User: The target is bacterial ferrous iron transport protein A: MKRLSQIKQGRLVRIISFDNNDLLLKLMEMGCLPGESIKIDQIAPLGDPISIAVAGYSLSLRLSEADSIFVEELS

The starting binder is an antibody Fv: VH: QVQLQQSGPELEKPGASVKISCKASGYTETVEYFNWVKQSHGKSLEWIGLIYDIIGYTSYNQKFRGKATLTVDKSSSTAYMDLLSLTSEDSAVYFCARLIIGPNWKDYWGSGTPVTVSS VL: DIELTQSPAIMSASPGEKVTMTCSASSSVLNLHWYQQKSGTSPKRWIYDTSKLDSGVPGRFSGSGSGNSYSLTISSVEAEDDATYYCQQRRVRSHTFGSGTKVEIK

Predicted structure:
Amino acid sequence: MKRLSQIKQGRLVRIISFDNNDLLLKLMEMGCLPGESIKIDQIAPLGDPISIAVAGYSLSLRLSEADSIFVEELS
Amino acid sequence: QVQLQQSGPELEKPGASVKISCKASGYTETVEYFNWVKQSHGKSLEWIGLIYDIIGYTSYNQKFRGKATLTVDKSSSTAYMDLLSLTSEDSAVYFCARLIIGPNWKDYWGSGTPVTVSS
Amino acid sequence: DIELTQSPAIMSASPGEKVTMTCSASSSVLNLHWYQQKSGTSPKRWIYDTSKLDSGVPGRFSGSGSGNSYSLTISSVEAEDDATYYCQQRRVRSHTFGSGTKVEIK
């Protein structure tokens, strides 16, 4: 089980859980719920922020937010 | 191994309400959603909605807003669906499905609760 | 909301035939799941995350696709494959099932 911050561009993953309850509600409001599939669309040159496709739209996350998200890689 | 136990068949009159239960067995520290699905005889599956009990989150198919209400009792790991203002169109088998979020996610279905609304 | 359209609605096949059914999404999705339902039973997850076979699913089944277009193929049908197959998308806030493809084995 990896953190979202460790996933390479173009990969498809599923959100498993969060290690930070303060971010849980914020991320859920943004559509990042446990069980959602997401794709890493782009990673900025310095690794921060990252752009993901989730629930039919594009979302920009800071590396610190992505580091709080546990995922499984799909395929 | 029994994962989900749904309440038995219901026979109701038009205008009544019914409450269907779905009891899960197993550990409660993982993320799990209870999904509800309607299947009318000879017809496709219709997703009704889900409930994530940790924060009381619900999401409904727009067709079932005002028709179905989802609740959960965390202490007994039992999900409930209330169907209101029954009509003959509500006659169907209602499934609950426990979605457990983890590696390769797991999807366990109950055997269904038949609801018949007679005029 | 995403609409899933399955084709064909009904097909007949003889044992040993290759069959393919399709699922078309009204908007692009990241992956797709398939359920098998036999008469009088609950649906069973059959193929998940587009191409992964669930436990106990025979190797003659395969799933593929991306974006708006997905398929389930049975390389050589057997009598036990007589069932209805539903595709499903699983955005957490809005699950959708397809209309189903009924496979009848002669």

What is the site like?

Expert: It spans target strands carrying Arg14, Ile16, Gly35 to Lys39 and Glu72, loop residues including Leu33, Pro34, Ala55 and Leu74, and helical Met28. All structures and outcomes here are computed predictions, untested by experiment. HC and LC mark the binder's heavy and light chains, each numbered sequentially rather than by an antibody scheme.

User: What does LC Arg91Val, in CDR-L3, do?

Expert: It gives a poorer predicted binder than the start. Valine rests against target Ala55 as arginine does, but the surroundings shift. LC Val92 gains target Gly31, while both it and HC Ile101 lose target Gly35, and HC Asn104 loses its backbone hydrogen bond to target Glu72.

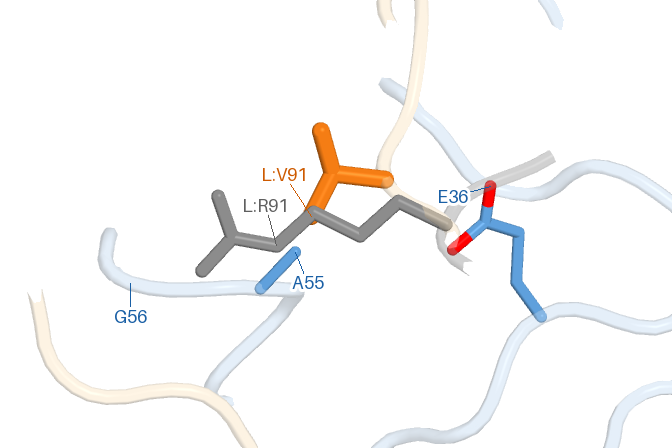
LC Arg91Val is shown with target Glu36, Ala55 and Gly56, with the old side chain gray, the new one orange and target residues blue. Here and below, any dashes link polar atoms that lie close in one sampled model; the description keeps to bonds found in a majority of the models.

User: What about HC Gly102Leu, in CDR-H3?

Expert: Predicted affinity falls sharply. The glycine only grazes target Ile16 and Glu72, and with leucine the binder cannot be placed reliably. There may be too little room for a bulky side chain.

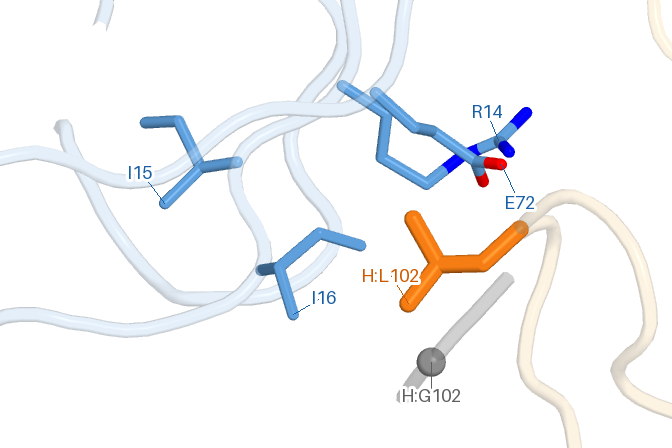
HC Gly102Leu is overlaid on the earlier pose beside target Arg14, Ile15, Ile16 and Glu72.

User: And LC Leu30Thr, in CDR-L1?

Expert: This change is predicted to be very damaging. Leucine lies across target Leu12, Ser37, Ile38 and Lys39, whereas the mutant has no dependable binding arrangement. The smaller, more polar threonine probably cannot cover that strand surface.

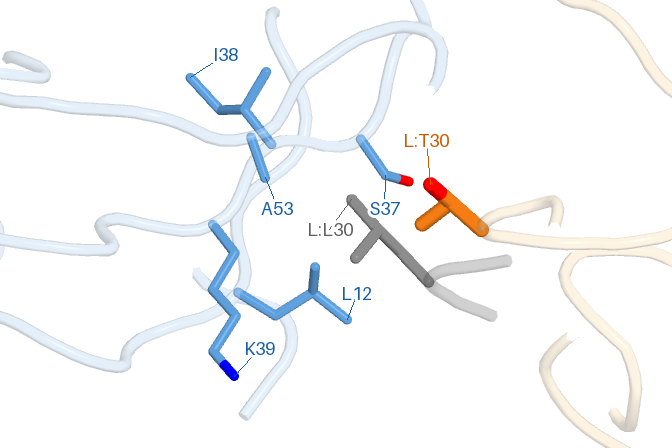
LC Leu30Thr appears with target Leu12, Ser37, Ile38, Lys39 and Ala53.

User: How does LC Val92Phe, in CDR-L3, fare?

Expert: It comes out behind in the prediction. Valine fits against target Leu33, Gly35 and Glu36. Phenylalanine keeps target Leu33 and the backbone hydrogen bond to Glu36, but trades the other packing for target Gly31 and Ala55. LC Leu30 also loses target Lys39, and LC Arg93 loses target Leu33, suggesting that the ring nudges the light chain out of place.

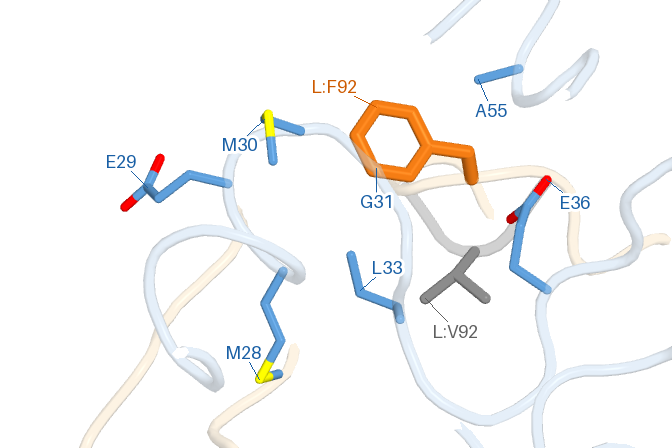
LC Val92Phe is drawn with target residues including Gly31, Leu33, Glu36 and Ala55.

User: What happens with LC Asp49Ser, in CDR-L2?

Expert: The predicted effect is strongly negative. Aspartate forms a salt bridge with target Arg14 and touches target Leu74; with serine, the complex becomes uncertain. Removing the negative charge that pairs with the arginine is the likely cause.

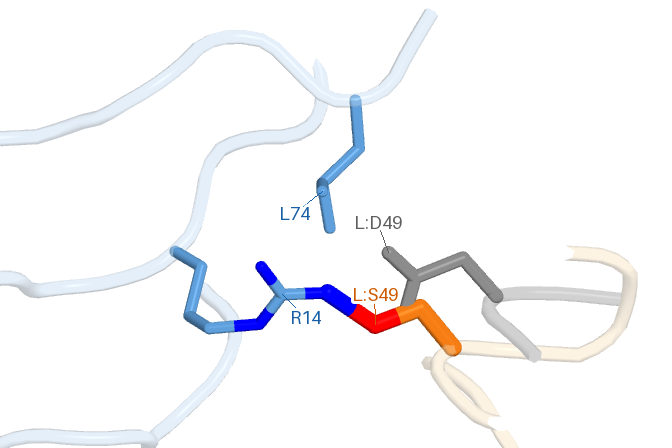
LC Asp49Ser is shown beside target Arg14 and Leu74.

User: What does LC Leu30Ile do?

Expert: The mutant is a much poorer predicted binder. Leucine's fit on target Leu12 and Ser37 to Lys39 gives way to an unreliable placement. Isoleucine matches leucine in size and hydrophobicity but, like threonine, branches next to the backbone, so shape seems to matter here.

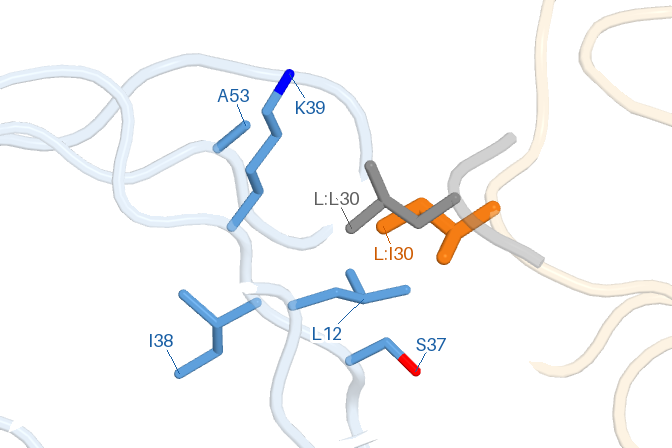
LC Leu30Ile appears with target Leu12, Ser37, Ile38, Lys39 and Ala53.

User: And HC Ile101Gln, in CDR-H3?

Expert: It comes out far behind in the prediction. Isoleucine nestles against target Ile16, Pro34 and Gly35, and no convincing complex emerges with glutamine. A polar amide presumably pays for shedding water on this largely nonpolar patch.

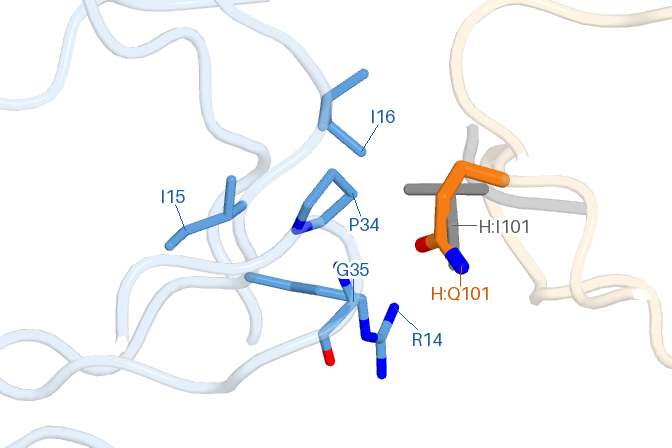
HC Ile101Gln is drawn with target Arg14, Ile15, Ile16, Pro34 and Gly35.

User: How about LC Arg91Leu?

Expert: Predicted affinity falls. Leucine retains the contact with target Ala55. HC Tyr52 gains target Leu33 and replaces HC Tyr33 in hydrogen bonding to the target Pro34 backbone. LC Arg93 gains a hydrogen bond to the target Glu29 backbone but leaves target Leu33, and LC Val92 again loses target Gly35. Together with the valine result, this suggests that arginine's length or charge helps seat the interface.

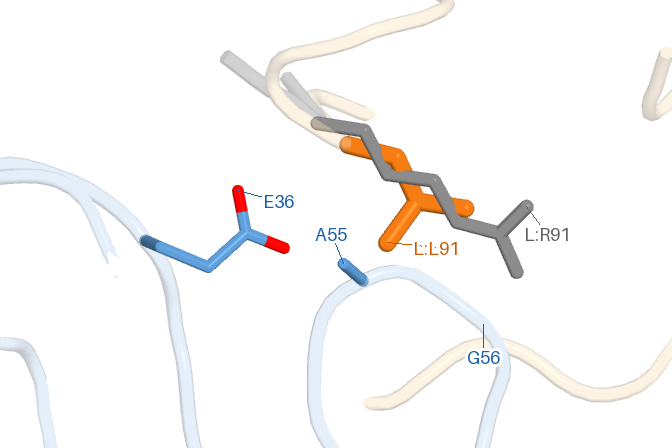
LC Arg91Leu is shown with target Glu36, Ala55 and Gly56.

User: What comes of LC Lys52Glu, in CDR-L2?

Expert: It is predicted to be severely damaging. Lysine merely brushes target Glu73 and Leu74, yet the mutant finds no trustworthy position on the target. The new negative charge may be repelled by target Glu73.

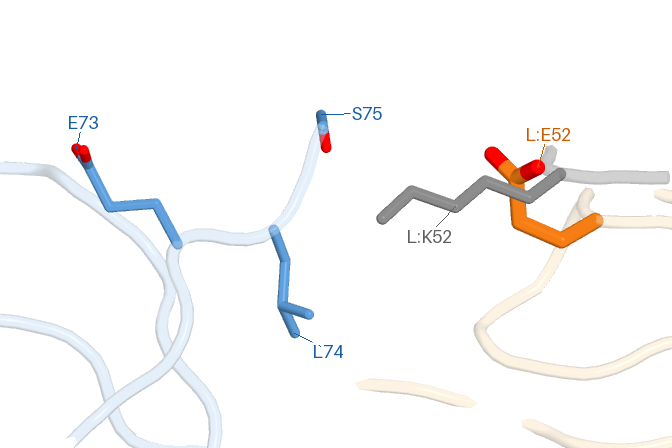
LC Lys52Glu appears beside target Glu73, Leu74 and Ser75.

User: And HC Gly102Ser?

Expert: Predicted affinity rises, and this mutant becomes the running best. Serine, like glycine, only skims target Ile16 and Glu72, so the contacts do not explain the gain. It may restrain the loop while being small enough to fit where leucine apparently cannot.

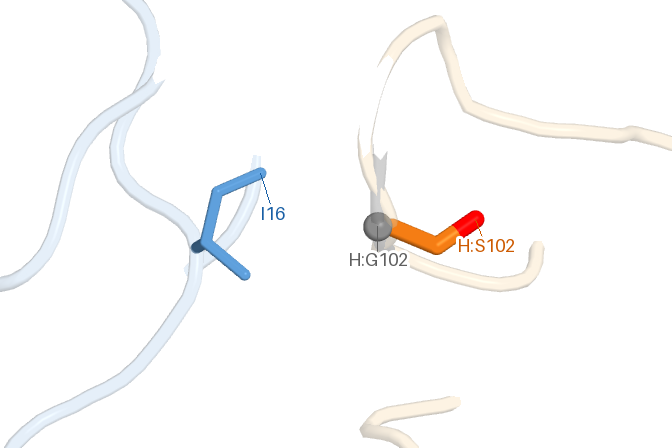
HC Gly102Ser is drawn beside target Ile16.

User: What does HC Trp105Leu, in CDR-H3, do?

Expert: Against the new running best, the predicted effect is heavily negative. Tryptophan lies against target Arg14, while leucine leaves the binding mode unresolved. A broad aromatic ring can attract arginine's positive charge, which is plausibly what leucine fails to replace.

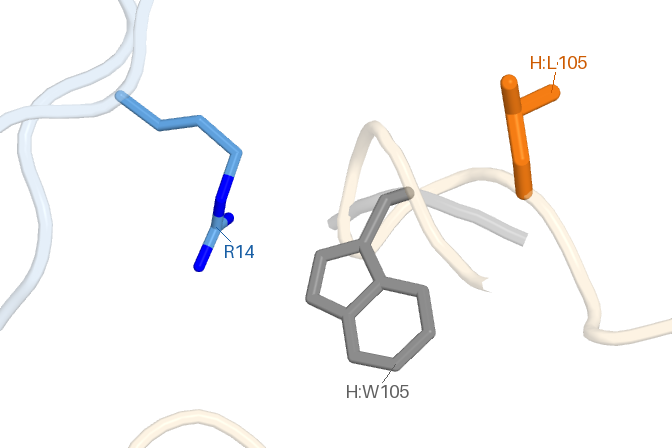
HC Trp105Leu is overlaid on the earlier pose beside target Arg14.

User: What about its neighbor, with HC Asn104Pro?

Expert: That gives a far poorer predicted binder. Asparagine's backbone hydrogen bonds to target Glu72, and the proline mutant cannot be positioned with confidence. Proline lacks a backbone NH and restricts loop geometry, either of which could disrupt that bond.

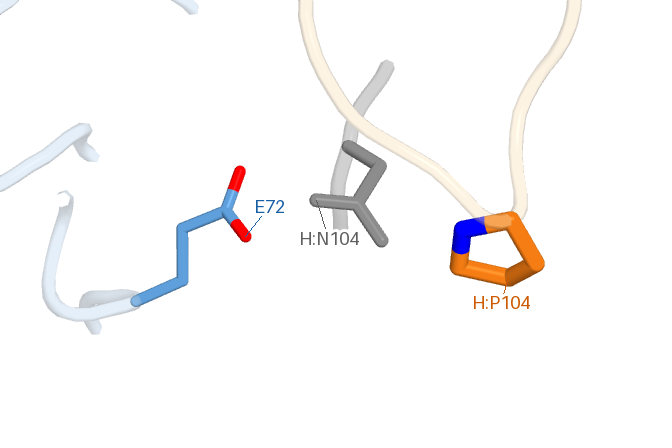
HC Asn104Pro is overlaid on the earlier pose beside target Glu72.

User: How does HC Leu99Glu, in CDR-H3, fare?

Expert: It is predicted to be advantageous and joins HC Gly102Ser in the running best. Neither leucine nor glutamate touches the target consistently, so the contacts offer no explanation. An indirect effect on loop shape or local charge is possible.

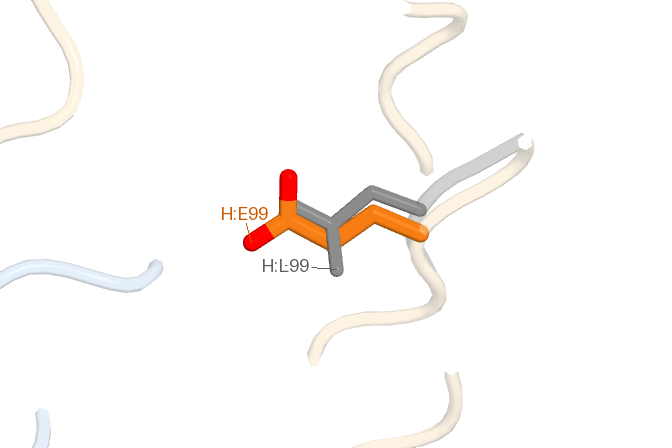
HC Leu99Glu is shown with no target residue close enough to draw.

User: And HC Tyr33Ile, in CDR-H1?

Expert: The change is predicted to be tolerated, without a gain, so tyrosine stays. Tyrosine presses on target Pro34 and hydrogen bonds to its backbone, whereas isoleucine hardly reaches it. HC Tyr52 may compensate by taking over that bond and contacting target Leu33 and Pro34. Meanwhile, LC Val92 loses target Gly35 and LC Arg93 loses target Leu33.

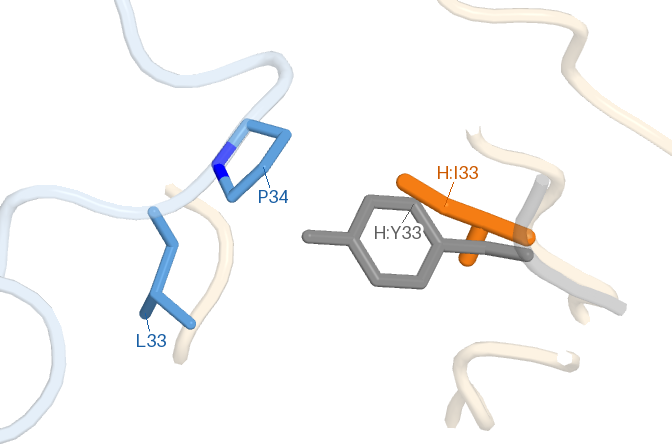
HC Tyr33Ile appears with target Leu33 and Pro34.

User: What happens with LC Lys52Arg?

Expert: It comes out about level in the prediction and is not kept. Lysine lightly touches target Glu73, Leu74 and Ser75, while arginine settles more firmly on Leu74. Given the glutamate result, charge seems to matter more here than closer packing.

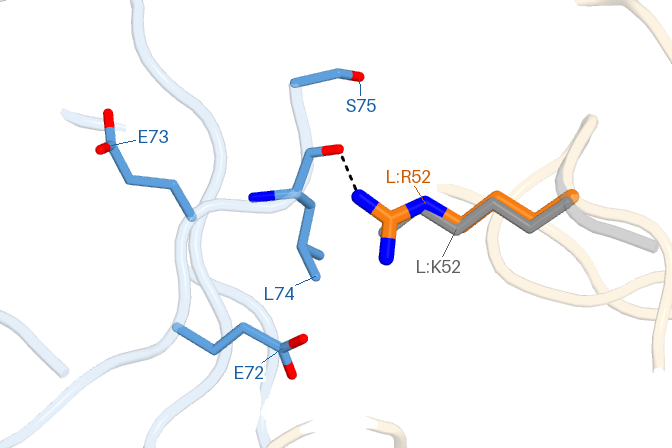
LC Lys52Arg is drawn with target Glu72, Glu73, Leu74 and Ser75.

User: What about HC Val31Ile, in CDR-H1?

Expert: Predicted affinity is essentially unchanged, and the running best stands. Both side chains lean on target Pro34, which appears to accept either size. HC Ile55 gains a contact with target Leu24, without evident benefit.

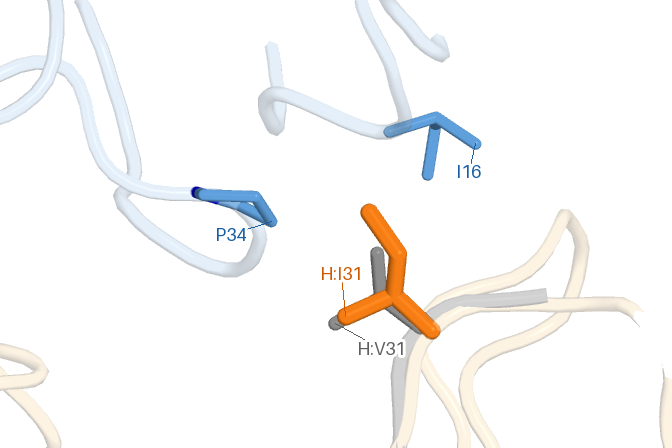
HC Val31Ile is shown beside target Ile16 and Pro34.

User: Which design is best overall?

Expert: HC Gly102Ser/Leu99Glu, a far better predicted binder than the start, with a confidently modelled interface. Each change helps at its own step, although neither adds a firm contact of its own.

Its sequence is: VH: QVQLQQSGPELEKPGASVKISCKASGYTETVEYFNWVKQSHGKSLEWIGLIYDIIGYTSYNQKFRGKATLTVDKSSSTAYMDLLSLTSEDSAVYFCAREIISPNWKDYWGSGTPVTVSS VL: DIELTQSPAIMSASPGEKVTMTCSASSSVLNLHWYQQKSGTSPKRWIYDTSKLDSGVPGRFSGSGSGNSYSLTISSVEAEDDATYYCQQRRVRSHTFGSGTKVEIK

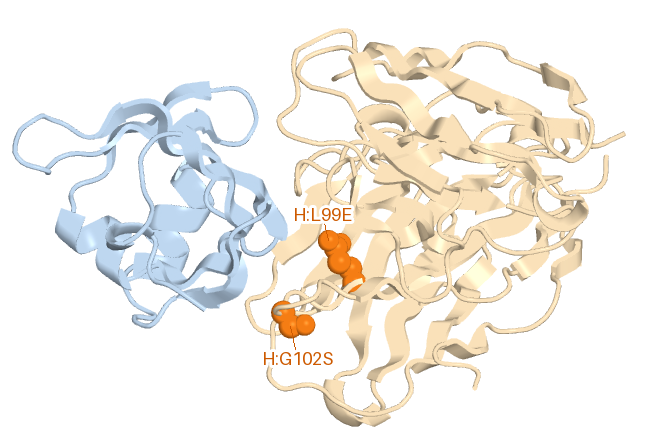
The whole complex shows the target in pale blue, the binder in pale orange, and the HC Glu99 and HC Ser102 side chains as orange spheres.

User: What does this target want from a binder?

Expert: The predictions favor meeting target Arg14 with both an acid, LC Asp49, and an aromatic ring, HC Trp105. They also favor well-fitted aliphatic side chains: LC Leu30 across target Leu12 and Ser37 to Lys39, HC Ile101 on target Ile16 and Pro34, and compact LC Val92 by target Leu33 and Glu36.

In CDR-H3, they prefer a small serine at HC 102, glutamate at HC 99, and a backbone at HC 104 that can hydrogen bond to target Glu72. Arginine is preferred at LC 91, and either lysine or arginine suits LC 52. HC 31 and HC 33, beside target Pro34, both tolerate isoleucine.

The predictions argue against branching next to the backbone at LC 30, bulk at HC 102 or LC 92, and a polar amide at HC 101. They likewise disfavor proline at HC 104, an acid at LC 52, aliphatic replacements at LC 91, and removing either partner of target Arg14.